The target is a histidine kinase from Nostoc, possibly a single domain of it.

Target sequence: MNNLSTKDLNRLRSQSKIILSRVEIFIETYLSETSLDENLVNETLEEIVKAANNLTTAASKMKTAETVQKLNGSK

Starting binder sequence: SSRNERVVREVLEEARDRRRRFRRLLRSSGAKNPADRVIISAAIRILSVIDRLILSVLRGDGSGPSDSNVDELERKIRILLRAVRARRRE

Computed backbone of the complex, before any changes:
């Protein structure tokens, strides 16, 4: 586990926690038998997808930075 | 580094705790309702993909797996959406 700045690590953590929290809230809301508005359901799931995409984008940036670092080190 | 390892462990432990809670829900609430079982199981699978994504990024071995993990996550989310819509038709 190298090549991660503190900023990148904190972003990875925050995006992962958003997904965890949103999935949990969605399941609890769904199971509460409270009336589920279709717009609320779609918006919640879209937020989960957005956080997942942000996590994947952050992962790709970390991977790209690692590749560049290896090339520079090898000359 | 030890900081990276602590953050990874924190996230993985939180994901494990949520999966454990969802498995308890599966036994209690989902055992009698097939739609609830599908929805809770899909949530558990989404959390498991997050584990693989986090480990792939932090271990540096994810050049190919990160694309596969993204596609898998999107597929699991679509399964969850389909199950929710099916439940509403009941």
């Amino acid at each position: 586990m190298n090549n991660l700045s503190t900023k990148d690590l904190n972003r990875l953590r925050s995006q992962s926690k958003i997904i965890l929290s949103r999935v949990e809230i969605f399941i609890e809301t769904y199971l509460s038998e409270t009336s589920l508005d279709e717009n609320l359901v779609n918006e919640t799931l879209e937020e989960i997808v957005k956080a997942a995409n942000n996590l994947t984008t952050a992962a790709s940036k970390m991977k790209t930075a690692e590749t560049v670092q290896k090339l520079n080190g090898s000359k | 580094s030890s900081r990276n390892e602590r953050v990874v462990r924190e996230v993985l432990e939180e994901a494990r705790d949520r999966r454990r809670r969802f498995r308890r829900l599966l036994r209690s609430s989902g055992a009698k309702n097939p739609a609830d079982r599908v929805i809770i199981s899909a949530a558990i699978r989404i959390l498991s993909v997050i584990d693989r994504l986090i480990l792939s990024v932090l271990r540096g071995d994810g050049s190919g797996p990160s694309d596969s993990n993204v596609d898998e996550l999107e597929r699991k989310i679509r399964i969850l959406l389909r199950a929710v819509r099916a439940r509403r038709r009941e």

All structures and effects described here come from computational prediction, not measurement, and real binding may differ.

## Mutant 1: position 87

The binder receives histidine in place of Arg87, a helix 3 residue that packs against the target's Tyr30 and hydrogen-bonds to it. Compared with the parent, here the starting design, the mutant shows essentially no change in predicted affinity. His87 keeps the packing without the hydrogen bond, suggesting that this bond contributes little. The parent is retained.

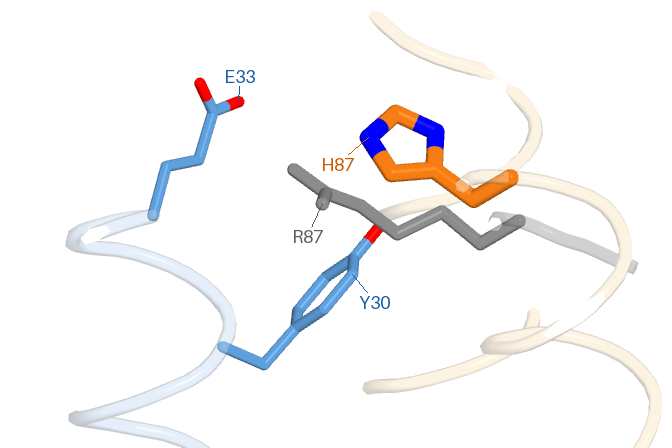
Histidine (orange) in place of Arg87 (gray), with target residues Tyr30 and Glu33 (blue). Only one of the repeated predictions is pictured each time, with dashes for its possible hydrogen bonds; the text counts only contacts that most of the models share.

## Mutant 2: position 62

Glutamate goes in place of Gly62, a binder loop residue that grazes the target's Lys63. The change likely makes the binder neither tighter nor looser, and it is not kept. The mutant's pose is uncertain, so no pairing with the lysine can be claimed.

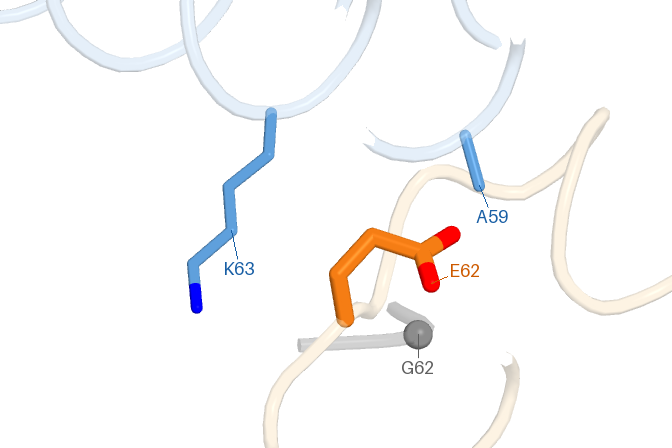
Glutamate in place of Gly62, with target Ala59 and Lys63.

## Mutant 3: position 40

This mutant has serine in place of Ile40, which packs from helix 2 against the target's Leu31. We would expect weaker binding than the parent's, so isoleucine stays. No reliable pose emerges, but a small polar side chain probably covers the hydrophobic leucine poorly.

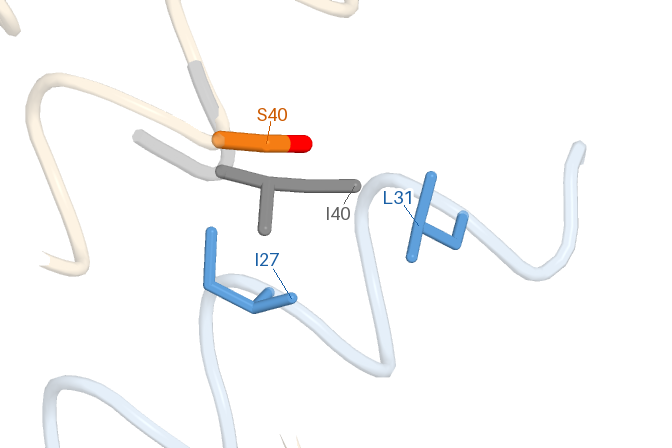
Serine in place of Ile40, overlaid on the parent's pose, with target Ile27 and Leu31.

## Mutant 4: positions 18, 25 and 58

The binder takes glutamate in place of Arg18, asparagine in place of Leu25 and glutamine in place of Leu58. Arg18 lies against the target's Leu20 and forms a salt bridge with Glu24, while the two leucines contact target Leu31 and Leu12, respectively.

The mutant is predicted to underperform the parent and is discarded. Its placement on the target is uncertain. Charge repulsion at Glu24 and the loss of leucine packing are both plausible causes, but the changes cannot be separated.

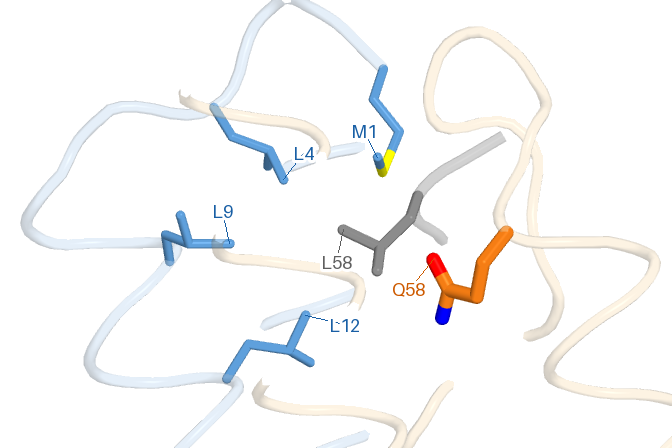
Glutamine in place of Leu58, overlaid on the parent's pose, with target Met1, Leu4, Leu9 and Leu12.

## Mutant 5: position 39

Valine is introduced in place of Ile39, which rests on the target's Tyr30 from helix 2. The predicted result is an improvement, and this mutant becomes the parent.

Val39 still contacts Tyr30. The binder's Ala83 now reaches that residue too, and Arg87 moves its hydrogen bond to the tyrosine's backbone, while Asp36 no longer packs there and Ala15 loses target Leu20. The shorter side chain may let helices 2 and 3 settle better around the ring.

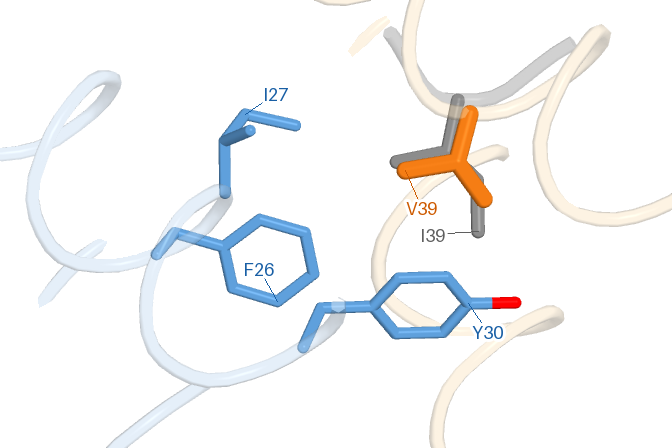
Valine in place of Ile39, with target Phe26, Ile27 and Tyr30.

## Mutant 6: positions 35, 40 and 81

This mutant combines glutamate in place of Ala35, proline in place of Ile40 and alanine in place of Leu81. In the parent, Ile40 packs against target Leu31, Ala35 grazes Tyr30, and Leu81 lightly contacts Glu38, Asn42 and Leu45.

With these changes, predicted binding is greatly diminished, and none is kept. The pose is unresolved. Proline could distort helix 2 as well as remove hydrophobic bulk, although the other changes may contribute.

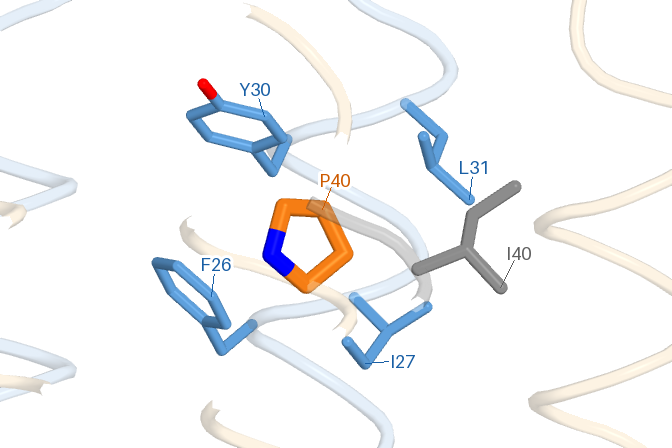
Proline in place of Ile40, with target Phe26, Ile27, Tyr30 and Leu31.

## Mutant 7: position 11

The binder carries alanine in place of Val11, a helix 1 residue that packs against the target's Arg13 and Ser16. Relative to the parent, it shows a large loss of predicted affinity and is dropped. No dependable pose is obtained, but alanine is probably too small to fill the space against the target helix.

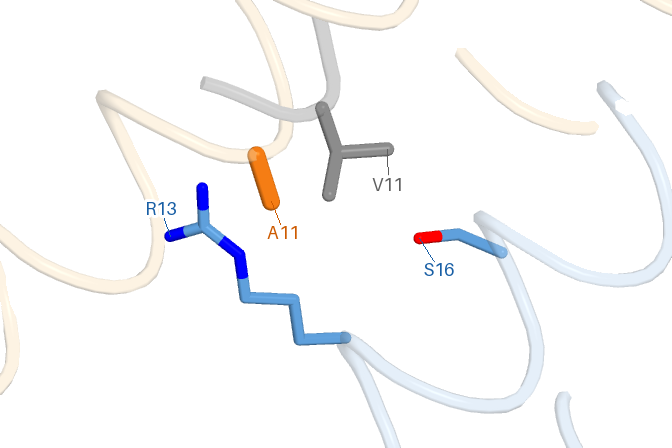
Alanine in place of Val11, with target Arg13 and Ser16.

## Mutant 8: position 14

Tyrosine goes in place of Glu14, which forms a salt bridge from helix 1 to the target's Lys17. This likely makes the binder much looser, so glutamate stays. The mutant cannot be placed with confidence; a bulky neutral ring presumably fails to replace the charge pairing.

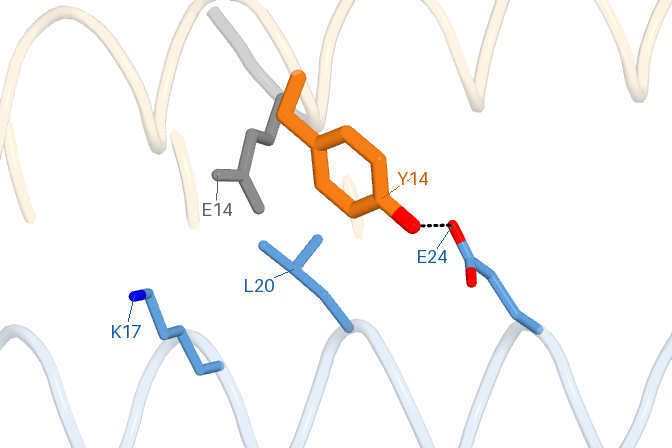
Tyrosine in place of Glu14, with target Lys17, Leu20 and Glu24.

## Mutant 9: position 67

This mutant has alanine in place of Asp67, a helix 3 residue with no consistent target contact. We would expect binding on par with the parent's. Alanine makes no lasting contact either, which fits a position outside the interface. The parent is unchanged.

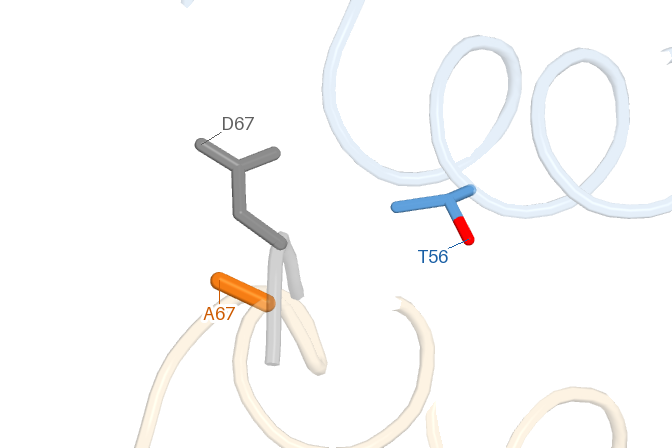
Alanine in place of Asp67, with target Thr56.

## Mutant 10: position 80

Isoleucine is introduced in place of Leu80, which packs from helix 3 against the target's Phe26 and Leu45. The mutant is predicted to match the parent and is not adopted.

Ile80 keeps only Phe26. Other gains and losses may cancel: for example, the binder's Val39 picks up Phe26 and Val84 picks up Tyr30, while Ile77 loses Ile48 and Arg88 loses its salt bridge to Glu38.

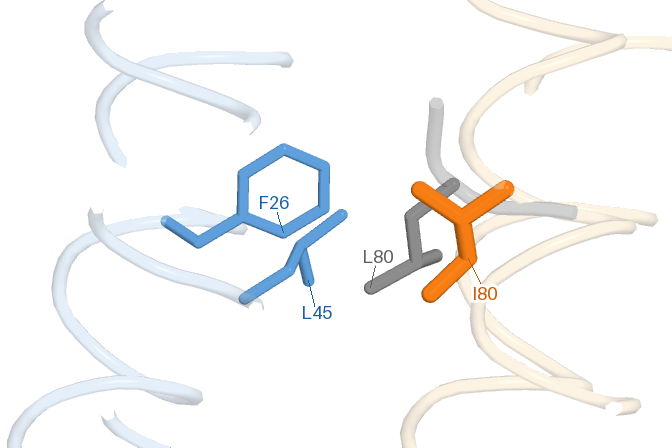
Isoleucine in place of Leu80, with target Phe26 and Leu45.

## Mutant 11: position 5

The binder receives aspartate in place of Glu5, which lies against the target's Met1 near the start of helix 1. The computed outcome is an improvement, making this mutant the new parent.

Asp5 has no persistent target contact, and the pose shifts. The binder's Glu14 gains a salt bridge to target Arg13, Asp36 packs on Tyr30 and Val39 on Phe26. Among the losses are the bridge from Glu10 to target Lys17 and Val11's contact with Ser16. Any benefit seems indirect, arising from the repositioning.

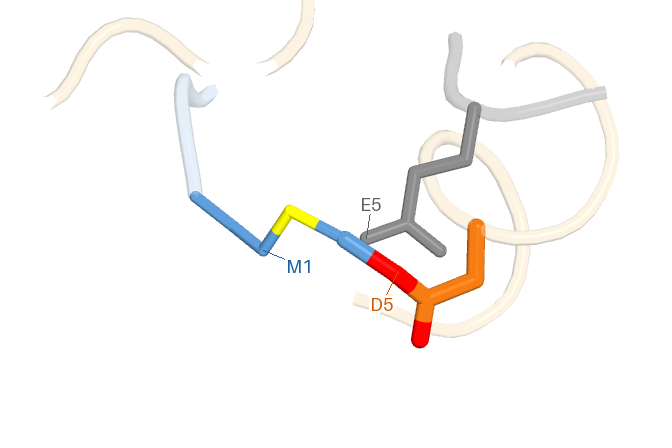
Aspartate in place of Glu5, with target Met1.

## Mutant 12: positions 7, 66 and 77

The changes are leucine in place of Val7, phenylalanine in place of Ser66 and valine in place of Ile77. Val7 packs against target Arg13, Ser66 grazes Lys63, and Ile77 contacts Ile48. In their presence, modelled binding appears diminished, and the parent is retained.

Leu7 moves to target Leu9, and Phe66 packs on Ala59 and Lys63, which the binder's Pro65 no longer contacts. Val77 only brushes Val49 and Ala52. Thinner packing at position 77 could explain the loss, but this mutant does not isolate it.

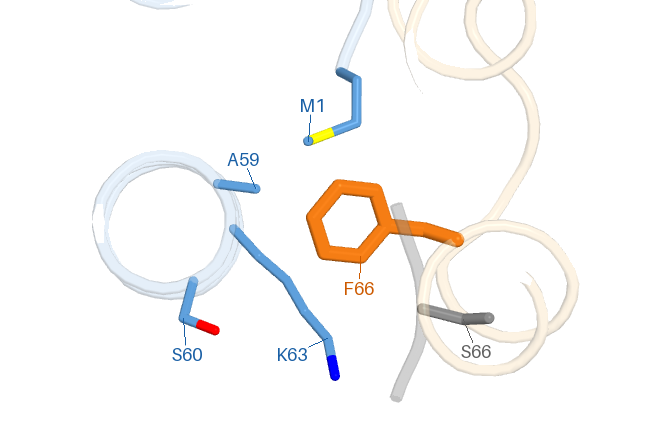
Phenylalanine in place of Ser66, with the parent overlaid on the new pose and target Met1, Ala59, Ser60 and Lys63.

## Mutant 13: position 60

Arginine goes in place of Gly60, a binder loop residue without a stable target contact. Compared with the parent, the mutant shows a large drop in predicted affinity and is discarded. Its pose is uncertain, and the contacts offer no explanation. The loop may need a backbone conformation that glycine adopts most easily.

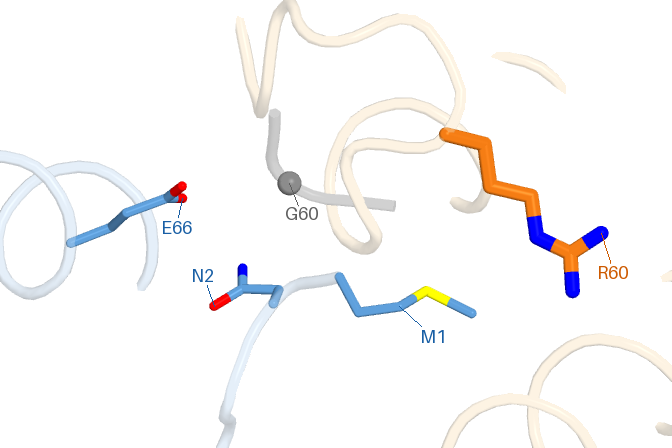
Arginine in place of Gly60, overlaid on the parent's pose, with target Met1, Asn2 and Glu66.

## Mutant 14: positions 35, 66 and 83

This mutant has serine in place of Ala35, phenylalanine in place of Ser66 and glycine in place of Ala83. Neither alanine holds a steady contact, and Ser66 only grazes target Lys63. Together the changes likely make a tighter binder, and all three pass into the new parent.

Phe66 packs against target Ala59, Ser60 and Lys63, while Pro65 again loses its contacts there. The binder's Val57 gains Leu4 and Lys63, and Leu58 gains Leu12. Ser35 makes no regular contact, and Gly83 just brushes Tyr30. The aromatic ring is a plausible contributor, but it is not tested alone and also occurs in mutant 12, which is predicted to bind more weakly than its parent.

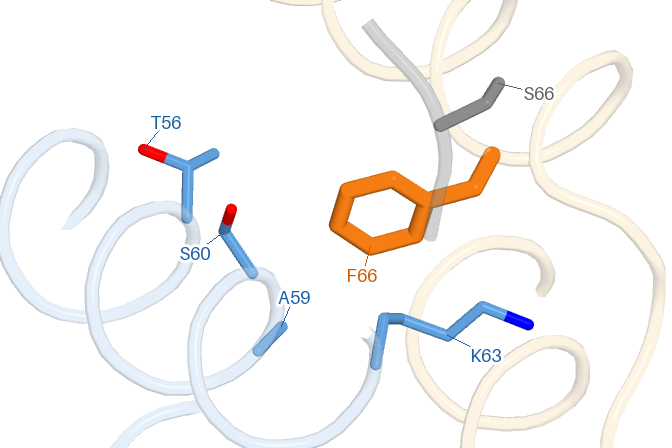
Phenylalanine in place of Ser66, with target Thr56, Ala59, Ser60 and Lys63.

## Mutant 15: position 77

Valine in place of Ile77 is now the sole change, at a helix 3 position that packs on target Ile48. We would expect much weaker binding than the parent's, so isoleucine stays.

Val77 contacts Leu45 and Val49 instead, and the binder's Asn4 and Val57 both lose hydrogen bonds to target Asn2. The shorter side chain may alter how the whole binder sits, which would also fit mutant 12.

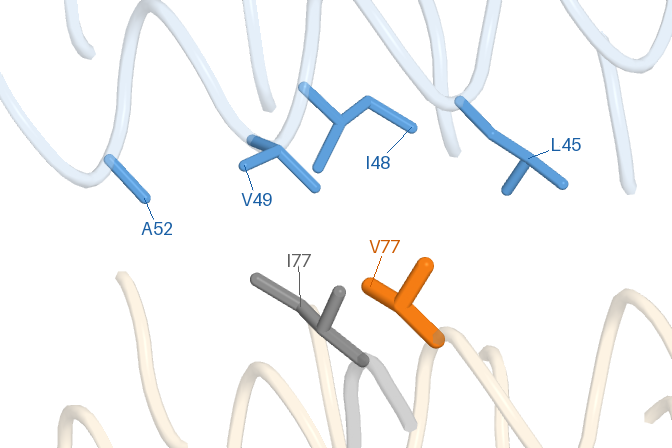
Valine in place of Ile77, with target Leu45, Ile48, Val49 and Ala52.

## Mutant 16: position 54

The binder takes threonine in place of Ile54, which packs from helix 2 against target Leu12 and Ser16. This mutant is predicted to underperform the parent and is not kept. Thr54 retains Leu12 but loses Ser16, suggesting that the site needs isoleucine's reach and hydrophobicity.

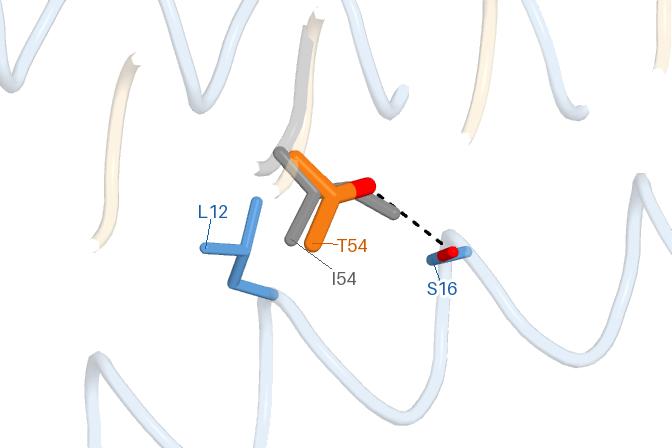
Threonine in place of Ile54, with target Leu12 and Ser16.

## Mutant 17: positions 4, 7 and 73

The changes are arginine in place of Asn4, leucine in place of Val7 and isoleucine in place of Leu73. Asn4 hydrogen-bonds to the backbone of target Asn2, Val7 packs on Leu9 and Arg13, and Leu73 lightly contacts Ala52 and Thr56. The predicted result is a setback, and the parent stands.

Arg4 only grazes target Met62, Leu7 keeps just Arg13, and Ile73 brushes Ile48 and Ala52. The binder's Arg3 and Val57 also lose hydrogen bonds to the target's N-terminal segment. A weaker hold there may be responsible, though no single change can be blamed.

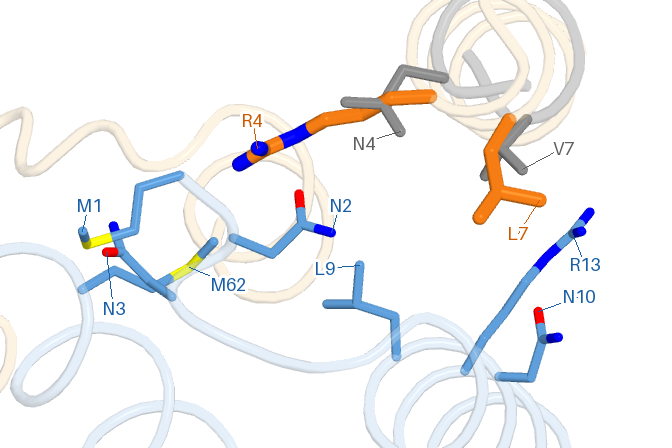
Arginine in place of Asn4 and leucine in place of Val7, with target residues including Asn2, Leu9, Arg13 and Met62.

## Mutant 18: position 4

Here the binder carries only arginine in place of Asn4, the residue that bonds to the backbone of target Asn2. With this change, predicted binding is greatly diminished, and it is rejected.

Arg4 merely brushes target Leu9, and Arg3 and Val57 again lose their hydrogen bonds to Leu4 and Asn2. The compact amide of Asn4 probably helps hold the target's N-terminal loop in position. The contacts do not explain why the loss exceeds that of mutant 17.

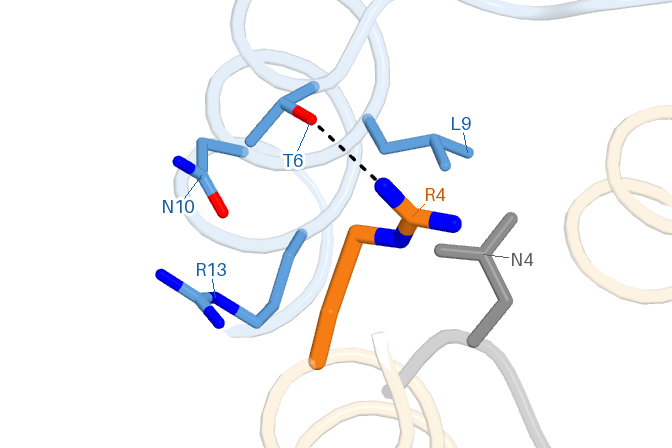
Arginine in place of Asn4, with the parent overlaid on the new pose and target Thr6, Leu9, Asn10 and Arg13.

## Final design

The best design overall is mutant 14, which carries Asp5, Ser35, Val39, Phe66 and Gly83. It is predicted to bind far better than the starting design, with a confidently modelled interface.

Final binder sequence: SSRNDRVVREVLEEARDRRRRFRRLLRSSGAKNPSDRVVISAAIRILSVIDRLILSVLRGDGSGPFDSNVDELERKIRILLRGVRARRRE

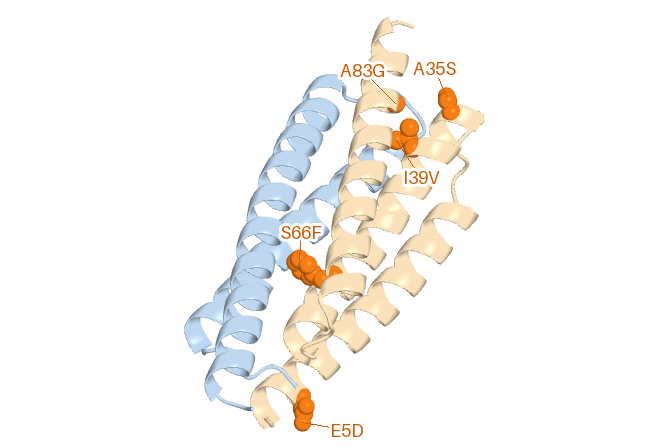
The final complex, with the target in pale blue, the binder in pale orange and the changed side chains as orange spheres.

## What the predictions favor

The predictions favor hydrophobic side chains of well-matched size along the target's helices. The binder's Val39 and Ile40 cover the patch formed by target Phe26, Tyr30 and Leu31, with valine preferred over isoleucine at 39. Leu47, Ile50 and Ile54 line the stretch from target Leu12 to Val23, and Val11 rests on Arg13. On helix 3, Ile77 meets target Ile48, and position 80 accepts leucine or isoleucine against Phe26. Phe66 covers target Ala59, Ser60 and Lys63, although its individual benefit is unproven.

Charges on helix 1 complement the target, with Glu10 and Glu14 facing Arg13, and Arg18 and Arg21 facing Glu24. The binder's Arg3, Asn4, Val57 and Leu58 hydrogen-bond to the target's N-terminal loop, and aspartate is favored over glutamate at nearby position 5.

The changes tried at binder positions 62, 67 and 87 are predicted to be neutral. The predictions argue against shrinking Val11 or Ile77, putting small polar residues at 40 or 54, exchanging Glu14 for an aromatic residue, and placing arginine at 4 or 60.